Designing a minibinder against an Activator of Hsp90 ATPase homologue domain

The target is an Activator of Hsp90 ATPase homologue 1/2-like C-terminal domain-containing protein. Its site combines helical surfaces rich in phenylalanine with a run of prolines and a cluster of tyrosines, bordered by charged side chains.

Target sequence: MSTERAEPVWGFARSLVIKAAIAEVWEHLADPARLSRWWCPPPTVQIDFEPRAGSHYEERYNDDSYDYVLTGEITAVDELRHLVIRRRTNGRFGPTDRIEIVLEPHGRDTKVSITHTFADIPVDRRGEARDFFSDGWDFSLELLRRNVLKSR

Starting minibinder, 91 residues: MSEAERIFREVREIFRRAFEAAGKIGVEEMPEEIIQFLRGIFFGLFIVFGELPADDPSLTPEERREIEREALRRAEEAERRILEKVEELLR

This is the structural model for those sequences.
Amino acid sequence: MSTERAEPVWGFARSLVIKAAIAEVWEHLADPARLSRWWCPPPTVQIDFEPRAGSHYEERYNDDSYDYVLTGEITAVDELRHLVIRRRTNGRFGPTDRIEIVLEPHGRDTKVSITHTFADIPVDRRGEARDFFSDGWDFSLELLRRNVLKSR
Amino acid sequence: MSEAERIFREVREIFRRAFEAAGKIGVEEMPEEIIQFLRGIFFGLFIVFGELPADDPSLTPEERREIEREALRRAEEAERRILEKVEELLR
Repeated sequence: MSTERAEPVWGFARSLVIKAAIAEVWEHLADPARLSRWWCPPPTVQIDFEPRAGSHYEERYNDDSYDYVLTGEITAVDELRHLVIRRRTNGRFGPTDRIEIVLEPHGRDTKVSITHTFADIPVDRRGEARDFFSDGWDFSLELLRRNVLKSR
Repeated sequence: MSEAERIFREVREIFRRAFEAAGKIGVEEMPEEIIQFLRGIFFGLFIVFGELPADDPSLTPEERREIEREALRRAEEAERRILEKVEELLR
């Protein structure tokens, strides 16, 4: 018997409490235009999806030096609670990853938890992935908080 | 340690320094310009070192090295802009 962390899927989680109601936070997850304002791509990144399970997901960005397209699928949506994205990364940290965002009450506020997991990530790259993406999610969660609070 | 690994570490350290410096302003007061510079640094890390496959057959090793160096150059410029703006705002 293997643990879920140890066998086919490895990952880690980050969380933040936002002094706002869950519905206010959810607006910044379920709307691609608002998601793009805190998702760690540049401001000209275009994110496209419908907030329902089975929807195609796409991130796109290009400039003189970069041409970036990342595709995937929204695999779960529970309004006001839960959004899951599976992405075809095909990069240094494996062929796919999964981003799970959970909203939970924290008193009158909202706890946002992001769990990022990687399919088939090489063991010797796990520390690097954790360090790299933890910096990114810490920054992203601060942006989410800022954007939620400013839109009030 | 390869040149790619050294550049990655350097860009990441730039991100951490710039983010710490901008943090002195506070998230809610942080100008959009600084946010976009920070996003740009991290995006270079993400795209170049996370998502661009090491063995992309459409790129020569030299072309890949140039992309990596561009990420560093952009990070250095972004840090300069952030520090300048932070200094102006905290006067």

All structures and binding outcomes here are computed predictions, with no experiments behind them.

The binder's second helix makes most of the initial contacts, with help from helices 1 and 3 and the connecting loops. Each variant changes the binder and is built on the current lead, the best design so far.

Versus the starting design, E32I is predicted to bind far worse. In helix 2, E32 forms salt bridges with target R37 and R146, whereas isoleucine only grazes R146. This basic patch seems to want an acidic partner.

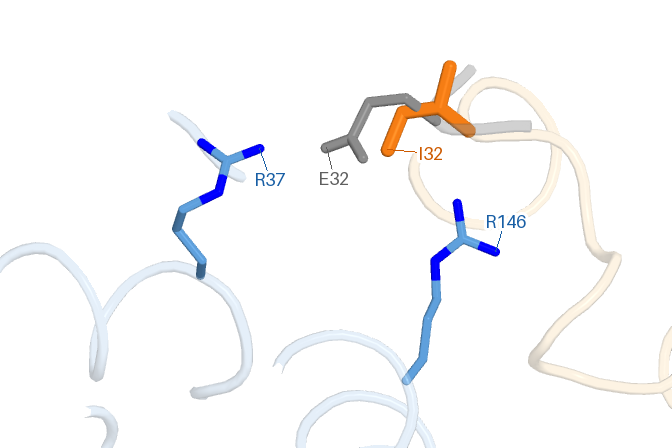
E32I beside target R37 and R146, with the old side chain gray, the new one orange and target residues blue. Only one of the repeated predictions is pictured each time, with dashes for its possible hydrogen bonds; some don't hold up in repeat predictions, and the text doesn't count them.

The E51Q+R74E variant's modelled hold is neither firmer nor looser than the current lead's. Loop residue 51 keeps target T89 and trades L70 for Y68. In helix 3, R74 has a salt bridge to target D63, a hydrogen bond to S65 and packing against Y66, all of which glutamate gives up. That network looks dispensable, unless E51Q compensates.

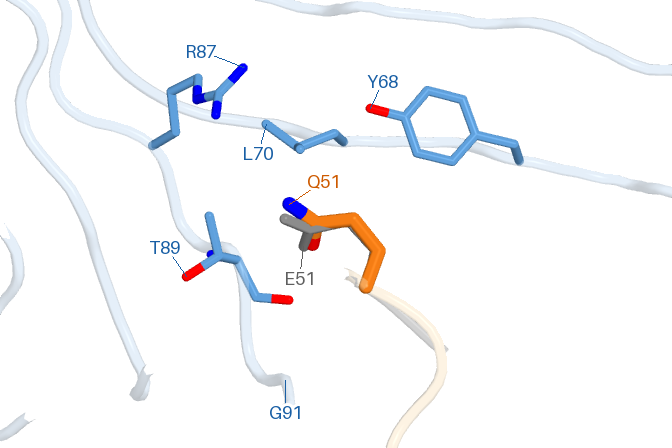
E51Q with target Y68, L70 and T89.

The binder with V27Q is expected to underperform the current lead. In the first loop, V27 rests against target E142 and R146 and makes a backbone hydrogen bond to R146. Glutamine only skims that surface, so a compact nonpolar side chain probably seats the loop better.

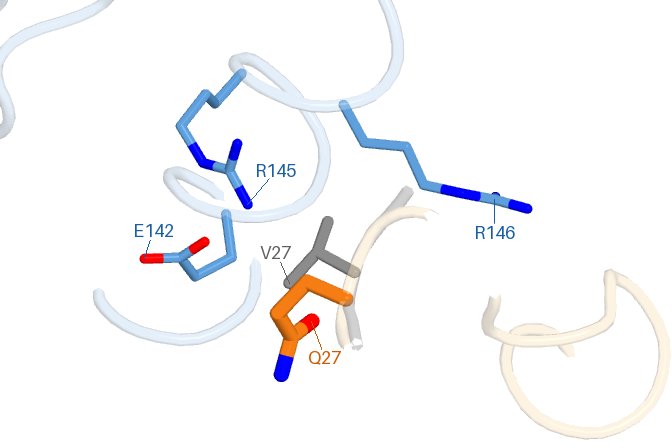
V27Q with target E142, R145 and R146.

The computed outcome of F43H+R74K is a loss of binding. F43, in helix 2, lies against target P42, Y61, Y66 and Y68, and the smaller, more polar histidine retains only P42 and Y61. Binder K74 finds no lasting partner. Since losing the arginine was tolerated earlier, F43H is the likelier cause, though it is not isolated.

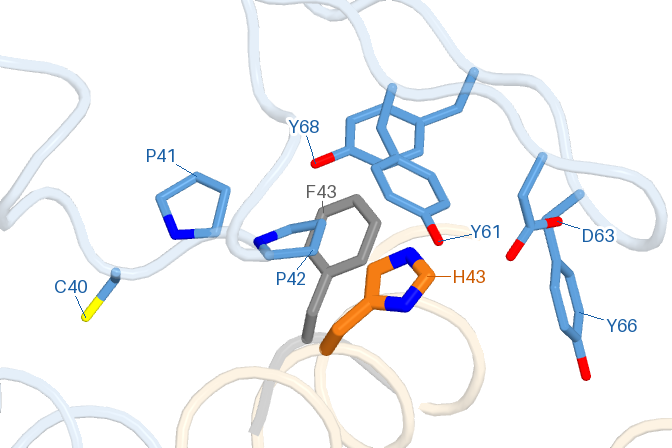
F43H with target P42, Y61, Y66 and Y68.

The M30I variant is predicted to bind on par with the current lead. This loop position hydrogen bonds to target R146 through its backbone, which isoleucine does too.

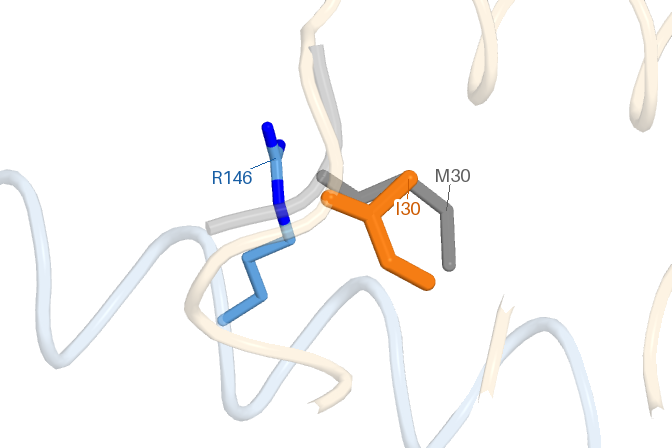
M30I with target R146.

Carrying M30I+R74P, the binder is expected to attach far less firmly. No reliable bound arrangement emerges, so contacts cannot be compared. M30I alone is neutral, which points to proline, probably because it disrupts helix 3.

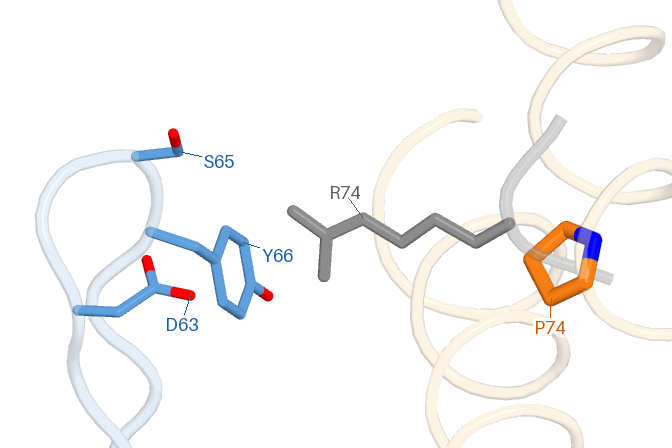
R74P with target D63, S65 and Y66.

Versus the current lead, F19R+R39K is predicted to bind better. In helix 1, R19 preserves the phenylalanine's contact with target F139 and adds a salt bridge to D135, as suits a long side chain with a charged tip. In helix 2, R39 hydrogen bonds to the target backbone at S36, W39 and P41, while K39 reaches the backbone of W38 and W39 and also bonds to target S140. Either change could explain the gain, and both carry forward.

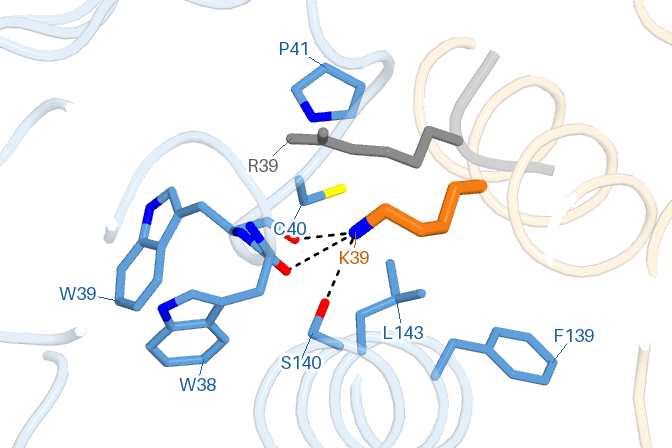
R39K with target W38, W39, P41, F139, S140 and L143.

Judged against this new lead, the V27I variant's computed hold is about the same. Isoleucine keeps the backbone bond to target R146 and extends its packing from E142 to D138 and F139, without evident benefit. Valine stays.

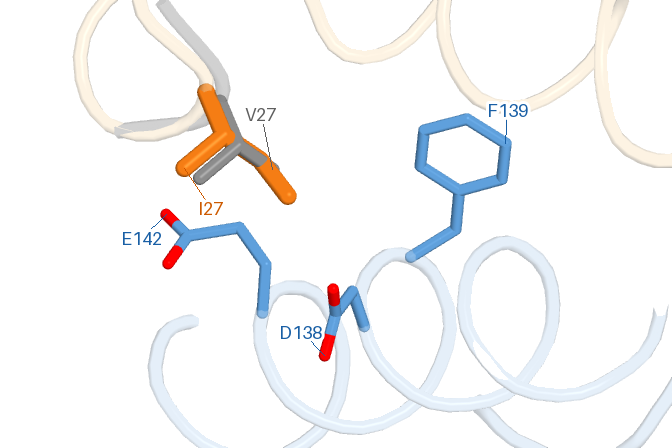
V27I with target D138, F139 and E142.

The binder with R19Q+F43Y is predicted to fall far short of the current lead. Q19 loses the salt bridge to target D135 and hardly reaches F139. Y43 keeps target Y61 but loses Y66, perhaps because its hydroxyl fits poorly. The damage could come from either position.

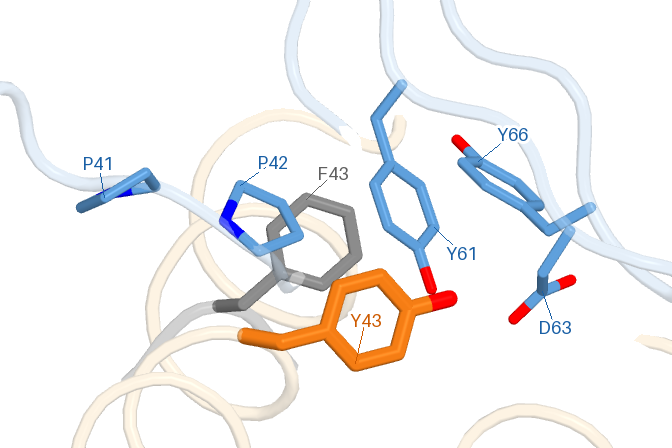
F43Y with target P41, P42, Y61 and Y66.

The modelled outcome of I35R+V48I is a large loss of binding. In the current lead, these helix 2 residues touch target L143 and Y66 respectively, but the variant cannot be placed with confidence. Putting arginine in a nonpolar contact near target R146 is the more suspicious change, though neither is tested alone.

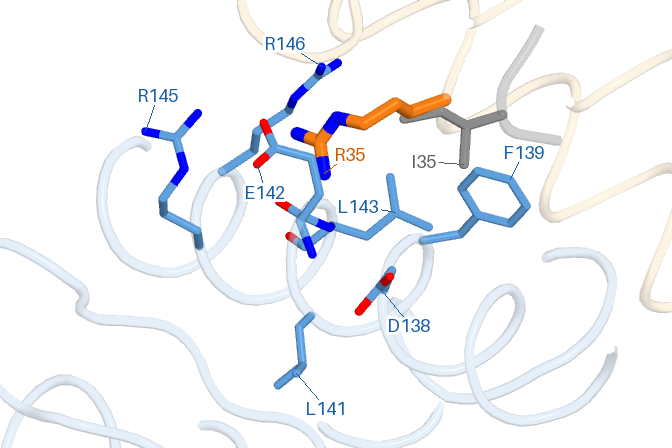
I35R laid onto the earlier design's pose, with target E142, L143 and R146.

The L45G variant is expected to show stronger binding than the current lead. L45, in helix 2, presses against target F132, which glycine only brushes. The binder shifts, and its R9 and R16 gain salt bridges to target E128 and D135, while R19 leaves target D135 for D138. Glycine usually destabilizes a helix, but removing bulk here may let the surfaces settle together better. L45G carries forward.

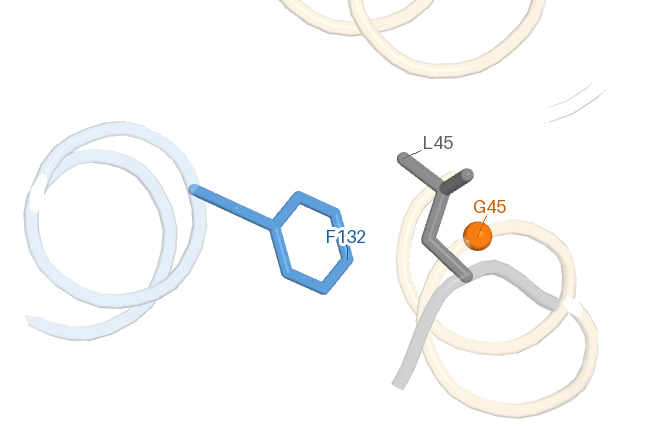
L45G with target F132.

Carrying R19M+F49N, the binder is predicted to attach about as firmly as this new lead. M19 keeps contact with target F139. Near the end of helix 2, F49 lies against target F93, R125, E128 and A129. Asparagine retains F93 and adds packing and a backbone-to-backbone hydrogen bond with target R92, possibly offsetting the losses. Neither change is kept.

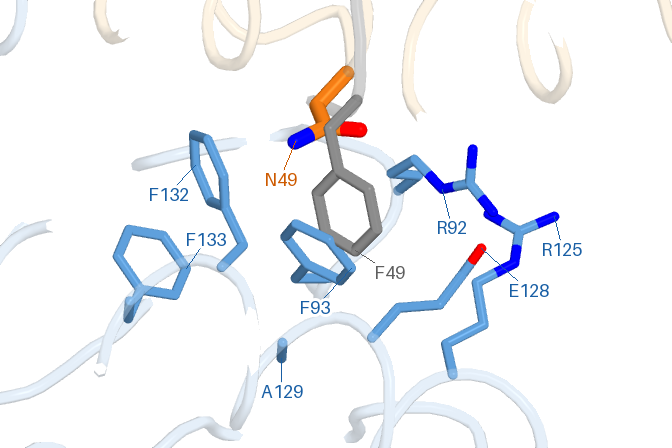
F49N with target R92, F93, R125, E128 and A129.

Versus the current lead, F49W binds far worse in the prediction. Tryptophan also engages target R92, but loses all of the phenylalanine's packing, including target F93. The binder moves, and its R9 and R16 salt bridges break. The larger ring probably does not fit.

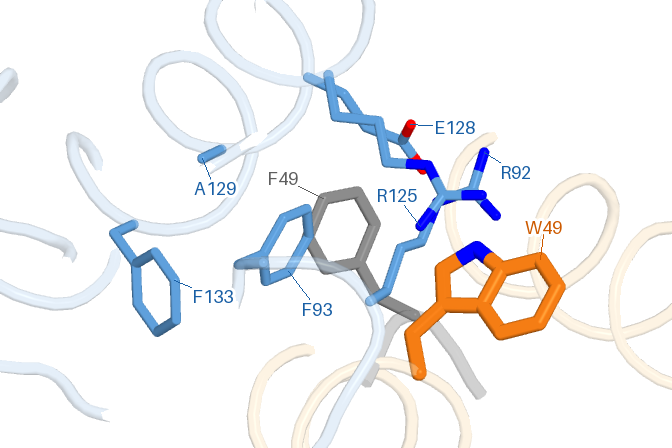
F49W with target R92, F93, R125, E128 and A129.

Judged against the current lead, the F43M variant's modelled hold is essentially unchanged. Methionine covers less of the target but still reaches its P42, Y61 and Y66, suggesting that nonpolar packing can suffice without a ring. Phenylalanine stays.

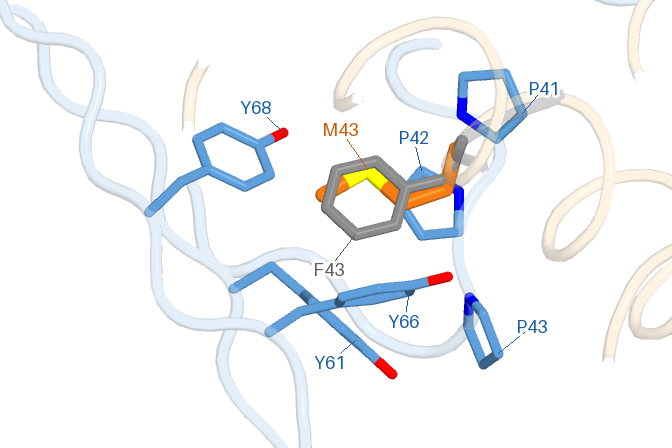
F43M with target P42, Y61, Y66 and Y68.

The binder with L38H is expected to match the current lead. Both side chains lie against target F139 from helix 2, so this spot appears to tolerate some polarity. Leucine is retained.

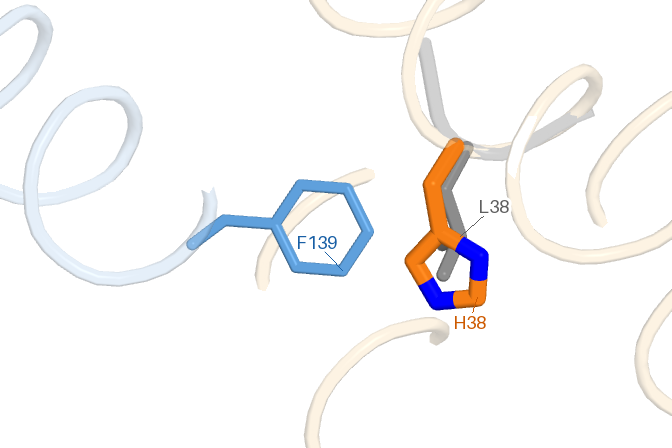
L38H with target F139.

The predicted outcome of E32I+R74N is a large drop in binding. I32 trades the salt bridges to target R37 and R146 for contact with L143, binder N74 has no stable partner, and the pose changes. This agrees with E32I alone, although R74N may contribute.

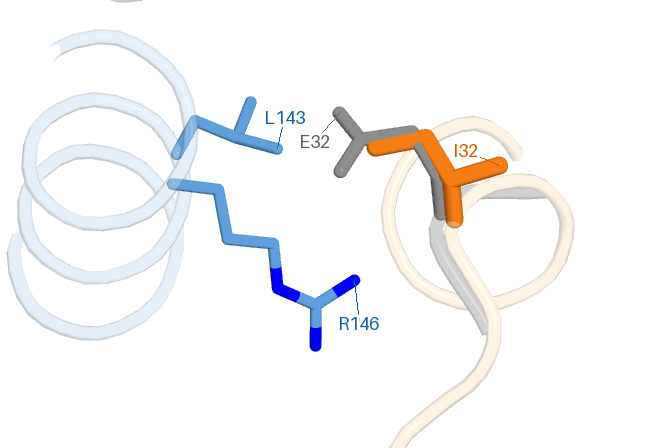
E32I with target L143 and R146, the old binder laid onto the new pose.

The F46K+R74I variant is expected to show weaker binding than the current lead. F46, in helix 2, nestles among target P41, Y68, F93, F132 and F133. Lysine keeps only F132 and brings a positive charge near target R87, a plausible reason for the decline. Binder I74 also loses the arginine's contacts, so the blame may be shared.

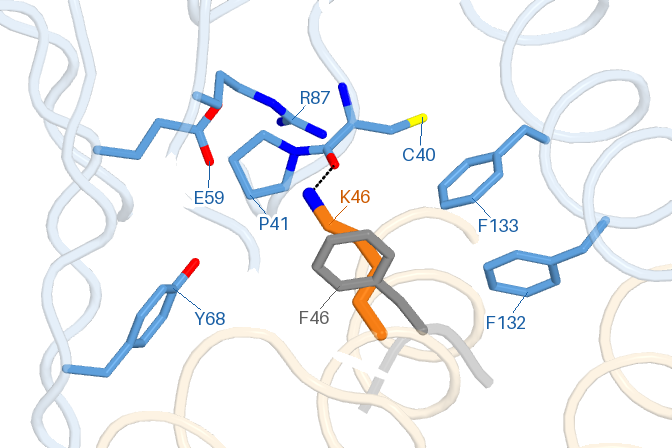
F46K with target P41, Y68, R87, F132 and F133.

The best design overall is F19R+R39K+L45G, predicted to bind far better than the start, with a confidently modelled interface.

Final sequence: MSEAERIFREVREIFRRAREAAGKIGVEEMPEEIIQFLKGIFFGGFIVFGELPADDPSLTPEERREIEREALRRAEEAERRILEKVEELLR

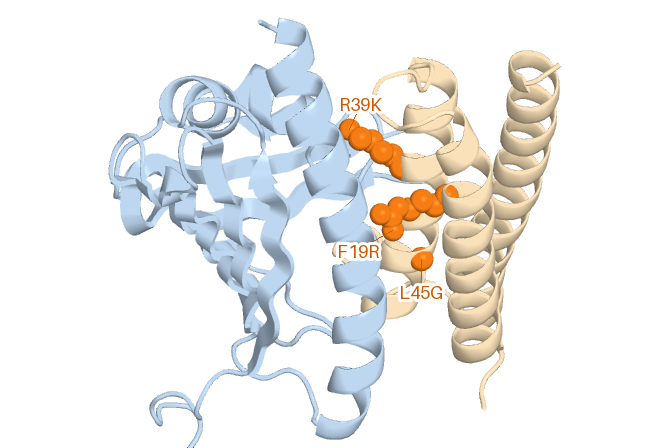
The final complex, with the target pale blue, the binder pale orange and the changes F19R, R39K and L45G as orange spheres.

The predictions favor a nonpolar face on binder helix 2, with F42, F43 and F46 against the target's prolines and aromatic rings and I35 against its L143. F42 is never varied, so its role rests on contacts alone. On the binder, position 43 accepts phenylalanine or methionine, position 45 does better with glycine than leucine, and position 27 suits valine or isoleucine. Around this core, the predictions favor binder E32 facing target R37 and R146, basic helix 1 residues facing target E128 and D135, and the binder pair R19 and K39, with the lysine bonding to target backbone. Binder positions 30 and 38 allow some latitude, and R74 may matter less than its contacts suggest.

The clearest changes to avoid are E32I, F49W and, less severely, V27Q. On the weaker evidence of paired changes, the predictions also disfavor positive charge at binder positions 35 and 46, polar rings at 43, and proline at 74.